Designing an antibody Fv against a lumazine-binding protein

The target is a lumazine-binding protein from Flavobacteriaceae, or possibly one domain of it: MQRITIDATGKASIREQDFDEFLKALVSIPKTVTFKETIKSYSIQIDGPMANVWTPYEFSRDGKVDHCGVNSFQLFKDGENWKIIYIIDTGLKDGCARGEN

The starting antibody Fv has a heavy chain (HC) and a light chain (LC), each numbered sequentially: VH: DVQLQESGPSLVKPSQTLSLTCSVTGDSVIANFWSWIRKFPGNRLEYMGYVGYRGYIYYNPSLKSRISITRDTSKNQYYLDLNSVTTEDTATYYCANFGLTYWGQGTLVTVSA VL: DIVLTQSPATLSVTPGNSVSLSCRASQSVEKYLHWYQQKSHESPRLLIKAATELLSGIPSRFSGSGSGTDFTLSINSVETEDFGMYFCQQIDSSPDTFGGGTKLEIK

Computed backbone of the complex, before any changes:
Amino acid sequence: MQRITIDATGKASIREQDFDEFLKALVSIPKTVTFKETIKSYSIQIDGPMANVWTPYEFSRDGKVDHCGVNSFQLFKDGENWKIIYIIDTGLKDGCARGEN
Amino acid sequence: DVQLQESGPSLVKPSQTLSLTCSVTGDSVIANFWSWIRKFPGNRLEYMGYVGYRGYIYYNPSLKSRISITRDTSKNQYYLDLNSVTTEDTATYYCANFGLTYWGQGTLVTVSA
Amino acid sequence: DIVLTQSPATLSVTPGNSVSLSCRASQSVEKYLHWYQQKSHESPRLLIKAATELLSGIPSRFSGSGSGTDFTLSINSVETEDFGMYFCQQIDSSPDTFGGGTKLEIK
């Protein structure tokens, strides 16, 4: 999977991330929970066994939004189960709660 | 039940890289966000940055490209690398969770010729 | 960066008396201000988050108040274990910043 990061000057870059490590993180349960991810909306397009999902999100620390971005998921329906085949996301530290898209 | 412990050299020469390890027990490094903070002589605290859940990274702009925070989820550890240090980087370095409710004991790193 | 100014720099108190420590922000941080205690040779300890929320295990003699730019940490009936440094931290705007600290010492 890939992640788009934007630095303080507004410059974008792409980082690769290990997909198996990402999956391990999703199923892990933290012992100390001081953050919250909020999905703002879901935009879903489906064509047969293919789907994409666009999810704006915010991450909060102690009630304050710390960063935000969008997840872009590409899914494949394998039998009865939808599987994530690709993820790219963005992370933005500034200007989070002001853009509604 | 959650414990963090810093380890690494206590003396670093100017222009070298300061490298520290945080060992975490009682919580999973892969599942959470993890911070580095330092305290200068004179009691000034600086939040350096974090590495987090899903690979999110934040660095304090005051450190620009000198800082790198990484993790090794198989060892349940995360790391601080600070490049091109000067005597102004002499401080006690702490690792902590995202909410700063658990802190390591701190390790003094002196930058001196 | 948001500057947090703590006053006084040093506060001398006889155990049993009450004290108030001030933290002022250079711009509004709403309620996103935390208070820490640090005793000699120890790591910082979070006492209060979001200006007023006392953490579990912190004695009820500690309390926080304020919002916007002016914040207060109060200690009712100071005990000998309370002496040390106290820091405020804002998490409203990146980067997080800390105040310069108030030293609480025995009179």

All structures and binding effects described here come from computation rather than measurement.

1. Problem: If the HC Tyr56Gly variant were made, would it lose grip on the target? Solution: No, its predicted grip stays about the same. This CDR-H2 tyrosine lies against target Arg3, Tyr57, Phe59 and His67 and hydrogen-bonds to Tyr57, whereas glycine only grazes Arg3. HC Tyr53 gains contact with target Phe35, which may offset the loss. The starting design remains the parent sequence, the best so far and the basis for the next swap.

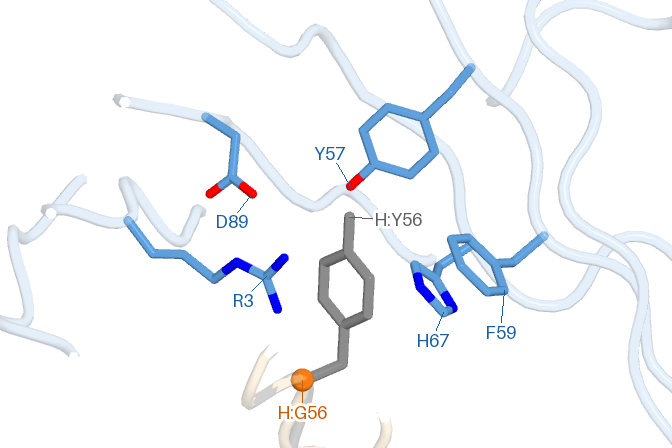
HC Tyr56Gly, with the old side chain in gray, the new residue in orange and target Arg3, Tyr57, Phe59 and His67 in blue. Only one of the repeated predictions is pictured each time, with dashes for its possible hydrogen bonds; a bond that most other predictions lack is treated as absent in the text.

2. Problem: Should I expect HC Gly26Gln to leave binding intact, or change it? Solution: Expect it to stay intact. Both residues merely brush target Lys31, so this CDR-H1 position seems too peripheral for the added side chain to matter. The swap is not kept.

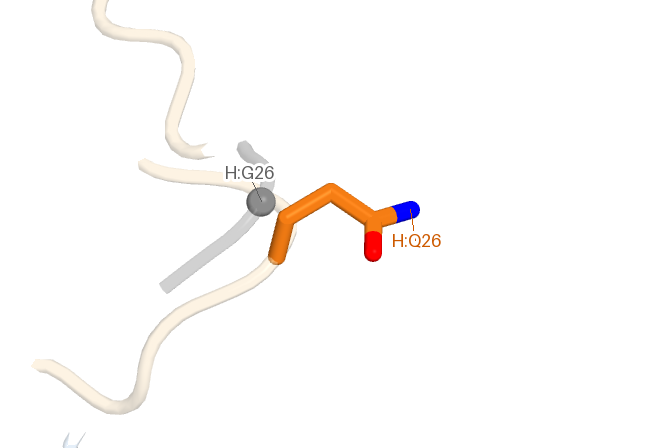
HC Gly26Gln, with no target residue near enough to draw.

3. Problem: Briefly, HC Tyr53Ile and binding? Solution: Essentially no predicted effect. In CDR-H2, tyrosine rests on target Ala25 and Phe59, while isoleucine meets Phe35 and Phe59. One hydrophobic contact apparently substitutes for another, and the parent sequence stays.

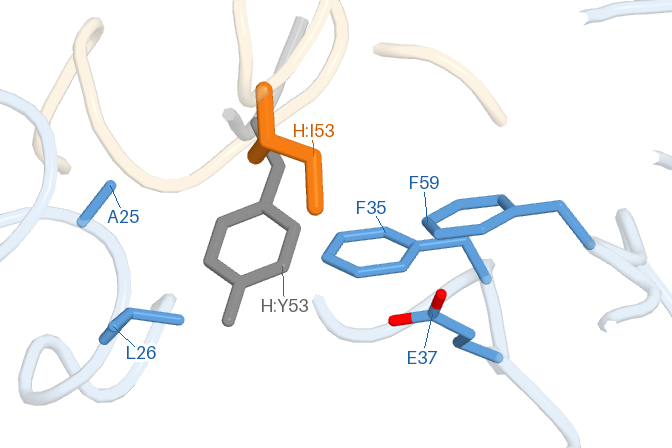
HC Tyr53Ile beside target Ala25, Phe35 and Phe59.

4. Problem: Would the HC Gly55Tyr variant lose grip on the target? Solution: Yes, its modelled grip loosens. The backbone of this CDR-H2 glycine hydrogen-bonds to target Arg3 and Arg15. The variant cannot be placed reliably on the target, but a bulky ring may crowd this close approach or disfavor a backbone shape that glycine allows. Glycine stays.

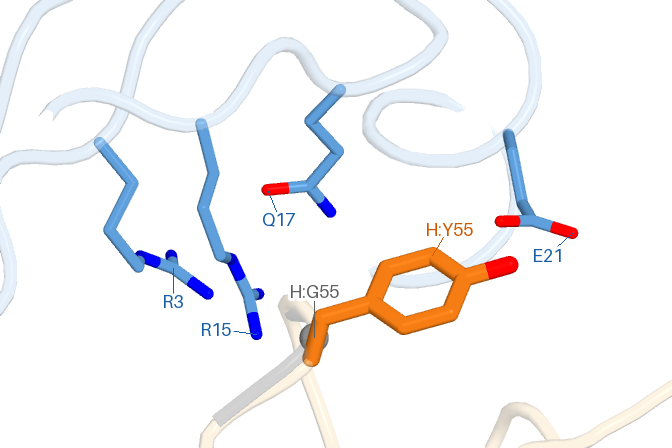
HC Gly55Tyr laid onto the parent's pose, near target Arg3, Arg15, Gln17 and Glu21.

5. Problem: Should I expect LC Tyr32Gln to preserve binding, or change it? Solution: Expect a change for the worse. The CDR-L1 tyrosine sits against target Gly63 and Lys64. Glutamine's contacts are uncertain, though a flexible amide probably covers this loop less well than a flat ring. The swap is dropped.

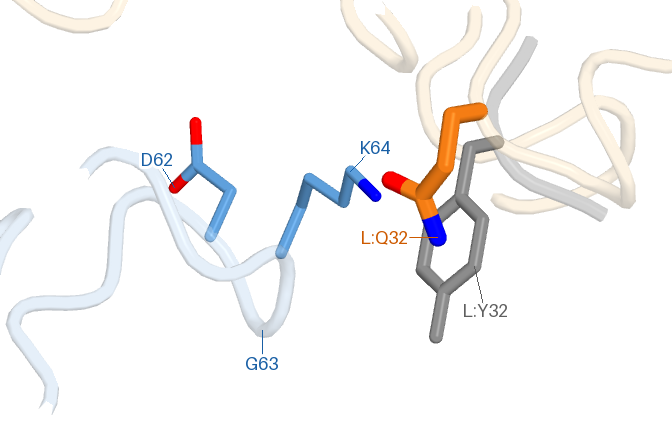
LC Tyr32Gln beside target Asp62, Gly63 and Lys64.

6. Problem: In short, what does HC Phe98Arg do to binding? Solution: It is predicted to impair it. This CDR-H3 phenylalanine nestles against target Phe35, Arg61 and Asp66. No dependable structure emerges for the variant, but losing the ring and bringing a positive charge near Arg61 could both hurt. The parent sequence stands.

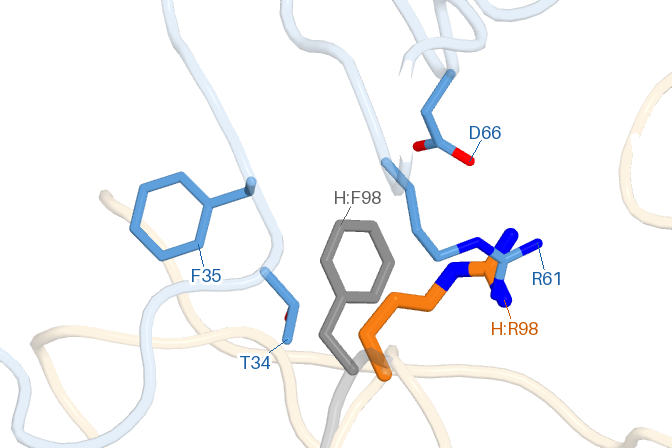
HC Phe98Arg laid onto the parent's pose, near target Phe35, Arg61 and Asp66.

7. Problem: If HC Ile30Phe + HC Tyr56Phe were made, would it lose grip? Solution: No, its computed grip is about the same. In CDR-H1, HC Phe30 keeps isoleucine's contacts with target helix residues Glu21, Lys24 and Ala25 and adds Phe22, but neighboring HC Ala31 loses target Ser28 and Pro30. HC Phe56 retains target Arg3 and His67 while trading Tyr57 and Phe59 for Gly91 and Lys93. Gains and losses may balance, and the pair is not adopted.

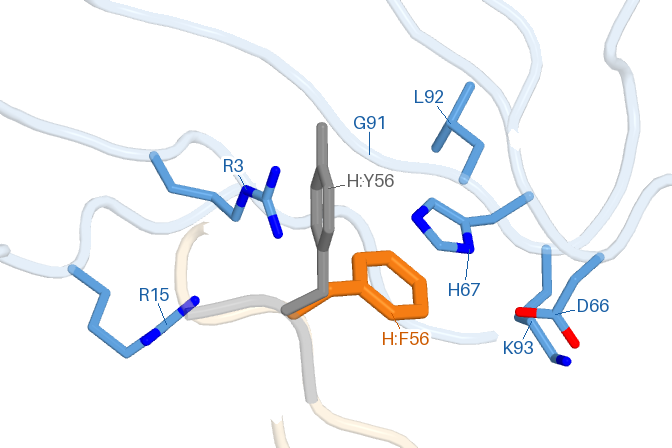
HC Tyr56Phe beside target Arg3, His67, Gly91 and Lys93.

8. Problem: Should HC Asn32Arg + LC Ile91Val leave binding intact, or change it? Solution: The predicted change is for the worse. HC Asn32, in CDR-H1, hydrogen-bonds to the backbone and side chain of target Thr32 and touches Phe35. LC Ile91, in CDR-L3, leans on target Arg61. Arginine may be too long or valine too short, but the variant's placement is uncertain and the effects cannot be separated. Neither swap is kept.

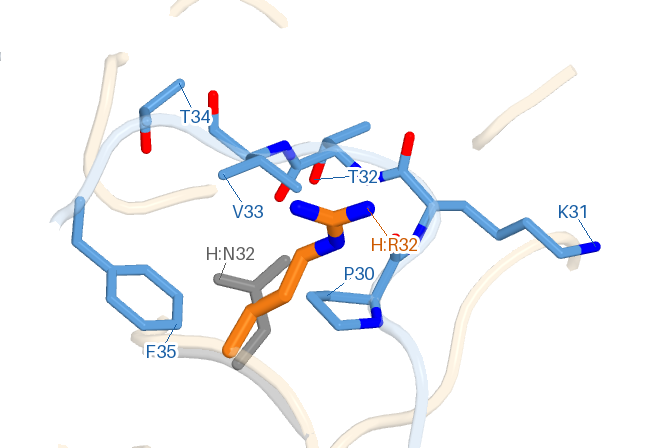
HC Asn32Arg laid onto the parent's pose, near target Thr32, Thr34 and Phe35.

9. Problem: Briefly, LC Asp96Asn and binding? Solution: The prediction is weaker binding. This CDR-L3 aspartate forms a salt bridge with target Arg61. Asparagine is similar in size but neutral, which points to lost charge as the cause, although there is no reliable structure to check. Aspartate stays.

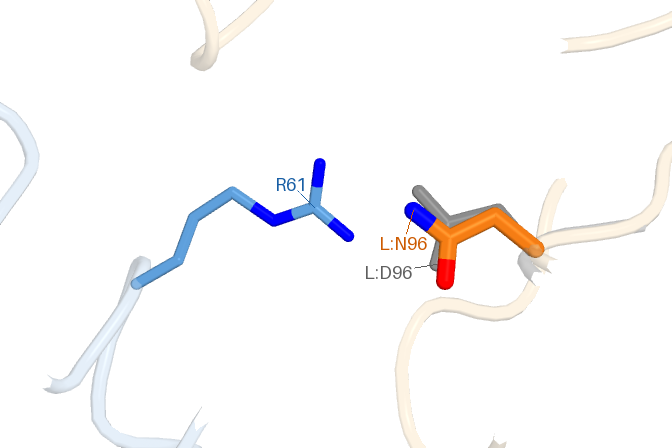
LC Asp96Asn laid onto the parent's pose, near target Arg61.

10. Problem: Would a variant with HC Tyr56Phe alone lose grip? Solution: No, its predicted grip tightens. Without the hydroxyl, the ring lies against target Arg3, His67 and Gly91, giving up Phe59 and Tyr57, hydrogen bond included. Elsewhere, HC Val2 gains packing with target Lys31, and LC His34 with target Asp62. The contacts do not fully explain the gain. Since glycine is neutral here, perhaps the ring helps while the hydroxyl carries a cost. Comparison with variant 7 suggests that HC Ile30Phe cancels the benefit. This variant becomes the parent sequence.

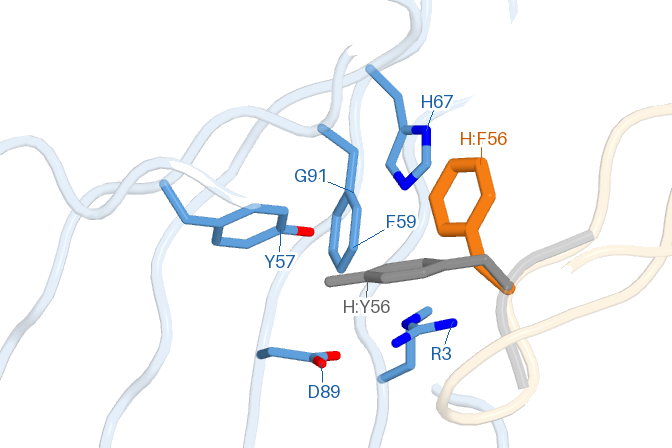
HC Tyr56Phe beside target Arg3, Tyr57, Phe59, His67 and Gly91.

11. Problem: Should I expect HC Asn32Val + HC Asn97Ser to leave binding intact, or change it? Solution: Expect a large change for the worse. HC Asn32 now hydrogen-bonds to target Thr32 and Thr34, which valine's side chain cannot do, while HC Asn97 in CDR-H3 only skims those threonines. That makes valine the likelier cause, but the swaps come together and the new contacts are unknown. Both are dropped.

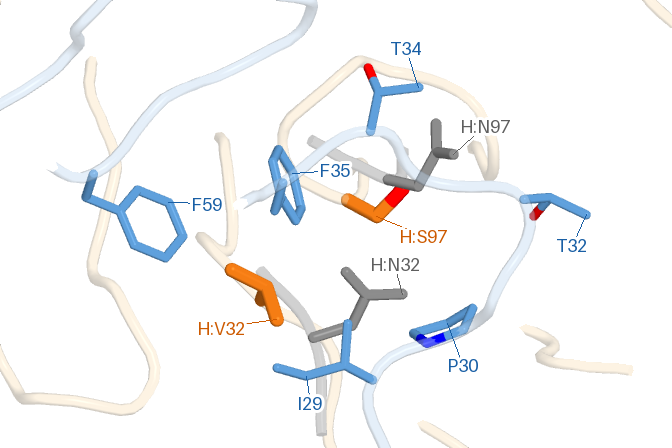
HC Asn32Val + HC Asn97Ser beside target Pro30, Thr32, Thr34 and Phe35.

12. Problem: In brief, what does HC Arg54Lys + HC Phe98Trp do to binding? Solution: It is predicted to improve it. In CDR-H2, lysine keeps the salt bridge to target Glu37, the contact with Phe22 and a backbone hydrogen bond to Arg3. It gives up arginine's links to target Asp89 and Asn71, but reaches Leu26 and avoids a close like-charge encounter with Arg3. Tryptophan retains target Phe35, Arg61 and Asp66, trades Thr34 for His67 and loses a backbone hydrogen bond to Arg61. HC Tyr53 also gains a hydrogen bond to the backbone of target Ala25. Less repulsion, a broader ring or both could be responsible. Both swaps join the parent sequence.

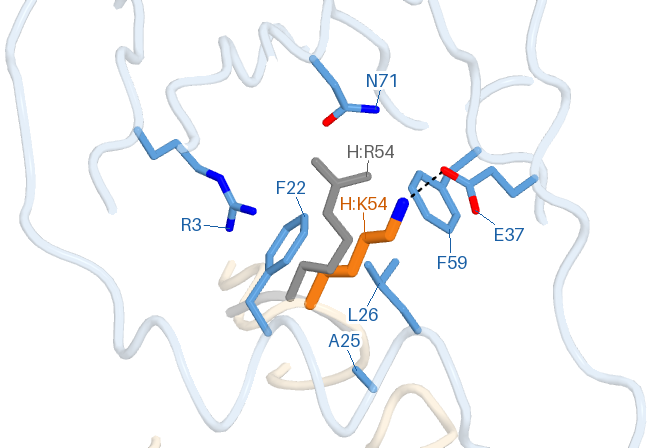
HC Arg54Lys beside target Arg3, Phe22, Leu26, Glu37 and Asn71.

13. Problem: If the HC Gly99Thr variant were made, would it lose grip? Solution: No, its modelled grip tightens. This CDR-H3 glycine scarcely reaches target Thr34, Arg61 and Asp62, whereas threonine settles against Thr34 and Asp62. HC Asn32 and HC Trp98 also gain packing with target Thr34. Filling this gap appears to outweigh the loss of HC Asn32's contact with target Phe35 and HC Tyr53's hydrogen bond to target Ala25. The swap is carried forward.

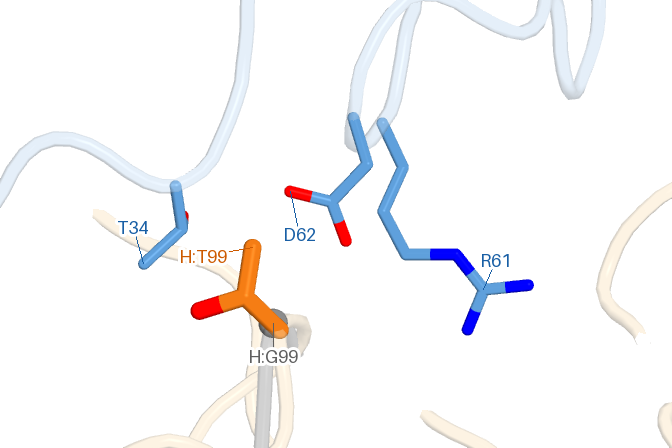
HC Gly99Thr beside target Thr34, Arg61 and Asp62.

14. Problem: Should I expect HC Asp27Gln to preserve binding, or change it? Solution: Expect it to become far worse. This CDR-H1 aspartate hydrogen-bonds to the backbone of target Lys31 and Thr32 and to the Thr32 side chain. Glutamine simply rests on target Pro30, and HC Val2 and HC Asn32 also lose their hold on target Thr32. HC Lys54 gains a salt bridge to target Asp89 but presses against the like-charged Arg3. The short, acidic side chain seems to organize a wider network, and it stays.

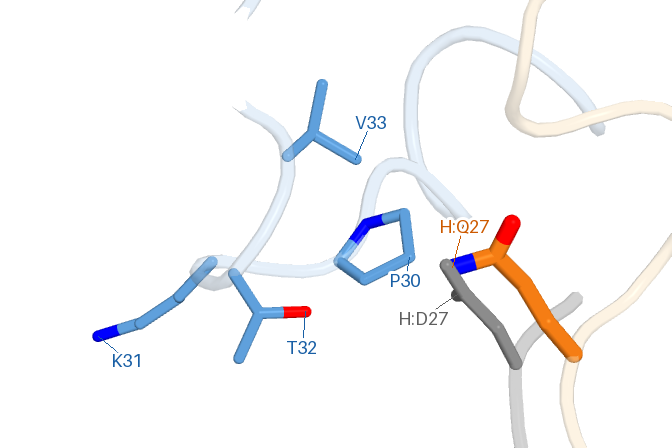
HC Asp27Gln beside target Pro30, Lys31 and Thr32.

15. Problem: Briefly, HC Asn32Gly and binding? Solution: Predicted binding is greatly impaired. The hydrogen bonds to target Thr32 and Thr34 vanish, leaving a faint touch on Phe35. HC Asn97 and HC Trp98 lose target Thr34, and HC Gly55 loses its bond to target Arg3. New contacts from HC Ala31 to target Ser28 and from HC Lys54 to target Asn71 and Asp89 do not compensate. Asparagine likely anchors the threonine-bearing loop, consistent with variants 8 and 11. The swap is dropped.

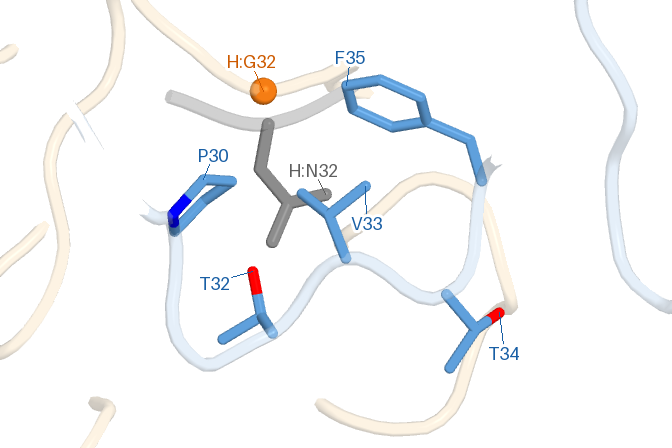
HC Asn32Gly beside target Thr32, Thr34 and Phe35.

The best design carries HC Arg54Lys + Tyr56Phe + Phe98Trp + Gly99Thr and is predicted to bind far better than the start: VH: DVQLQESGPSLVKPSQTLSLTCSVTGDSVIANFWSWIRKFPGNRLEYMGYVGYKGFIYYNPSLKSRISITRDTSKNQYYLDLNSVTTEDTATYYCANWTLTYWGQGTLVTVSA VL: DIVLTQSPATLSVTPGNSVSLSCRASQSVEKYLHWYQQKSHESPRLLIKAATELLSGIPSRFSGSGSGTDFTLSINSVETEDFGMYFCQQIDSSPDTFGGGTKLEIK

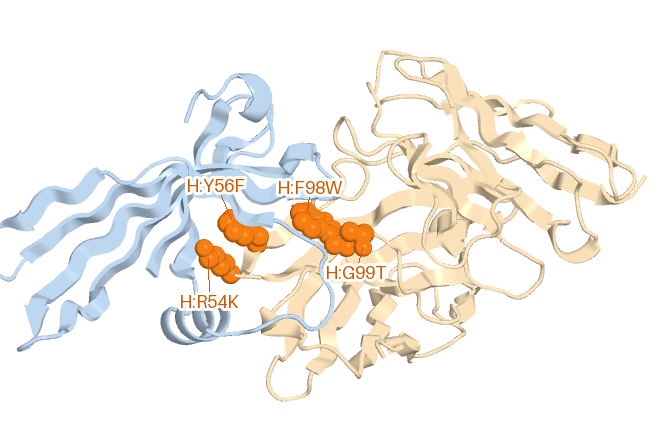
The final complex, with the target in pale blue, the binder in pale orange and side chains that differ from the start as orange spheres.

Against this target, the predictions favor short hydrogen-bonding side chains facing the loop from Lys31 to Thr34, above all HC Asp27 and HC Asn32, with threonine at HC 99 bridging target Thr34 and Asp62. Along target Arg61 to Lys64, they favor complementary charge and aromatic cover: LC Asp96 opposite Arg61, LC Tyr32 over Gly63 and Lys64, and a ring at HC 98. Salt bridges from LC Lys49 to target Asp62 and from LC Asp92 to target Lys64 fit this pattern but are untested. Near target Arg3, they favor phenylalanine at HC 56 and glycine at HC 55. Lysine at HC 54 and tryptophan at HC 98 are supported only as a pair.

The predictions argue against lengthening or removing the short polar anchors, adding bulk at HC 55, replacing the LC 32 ring with an amide, and removing negative charge or adding positive charge beside target Arg61.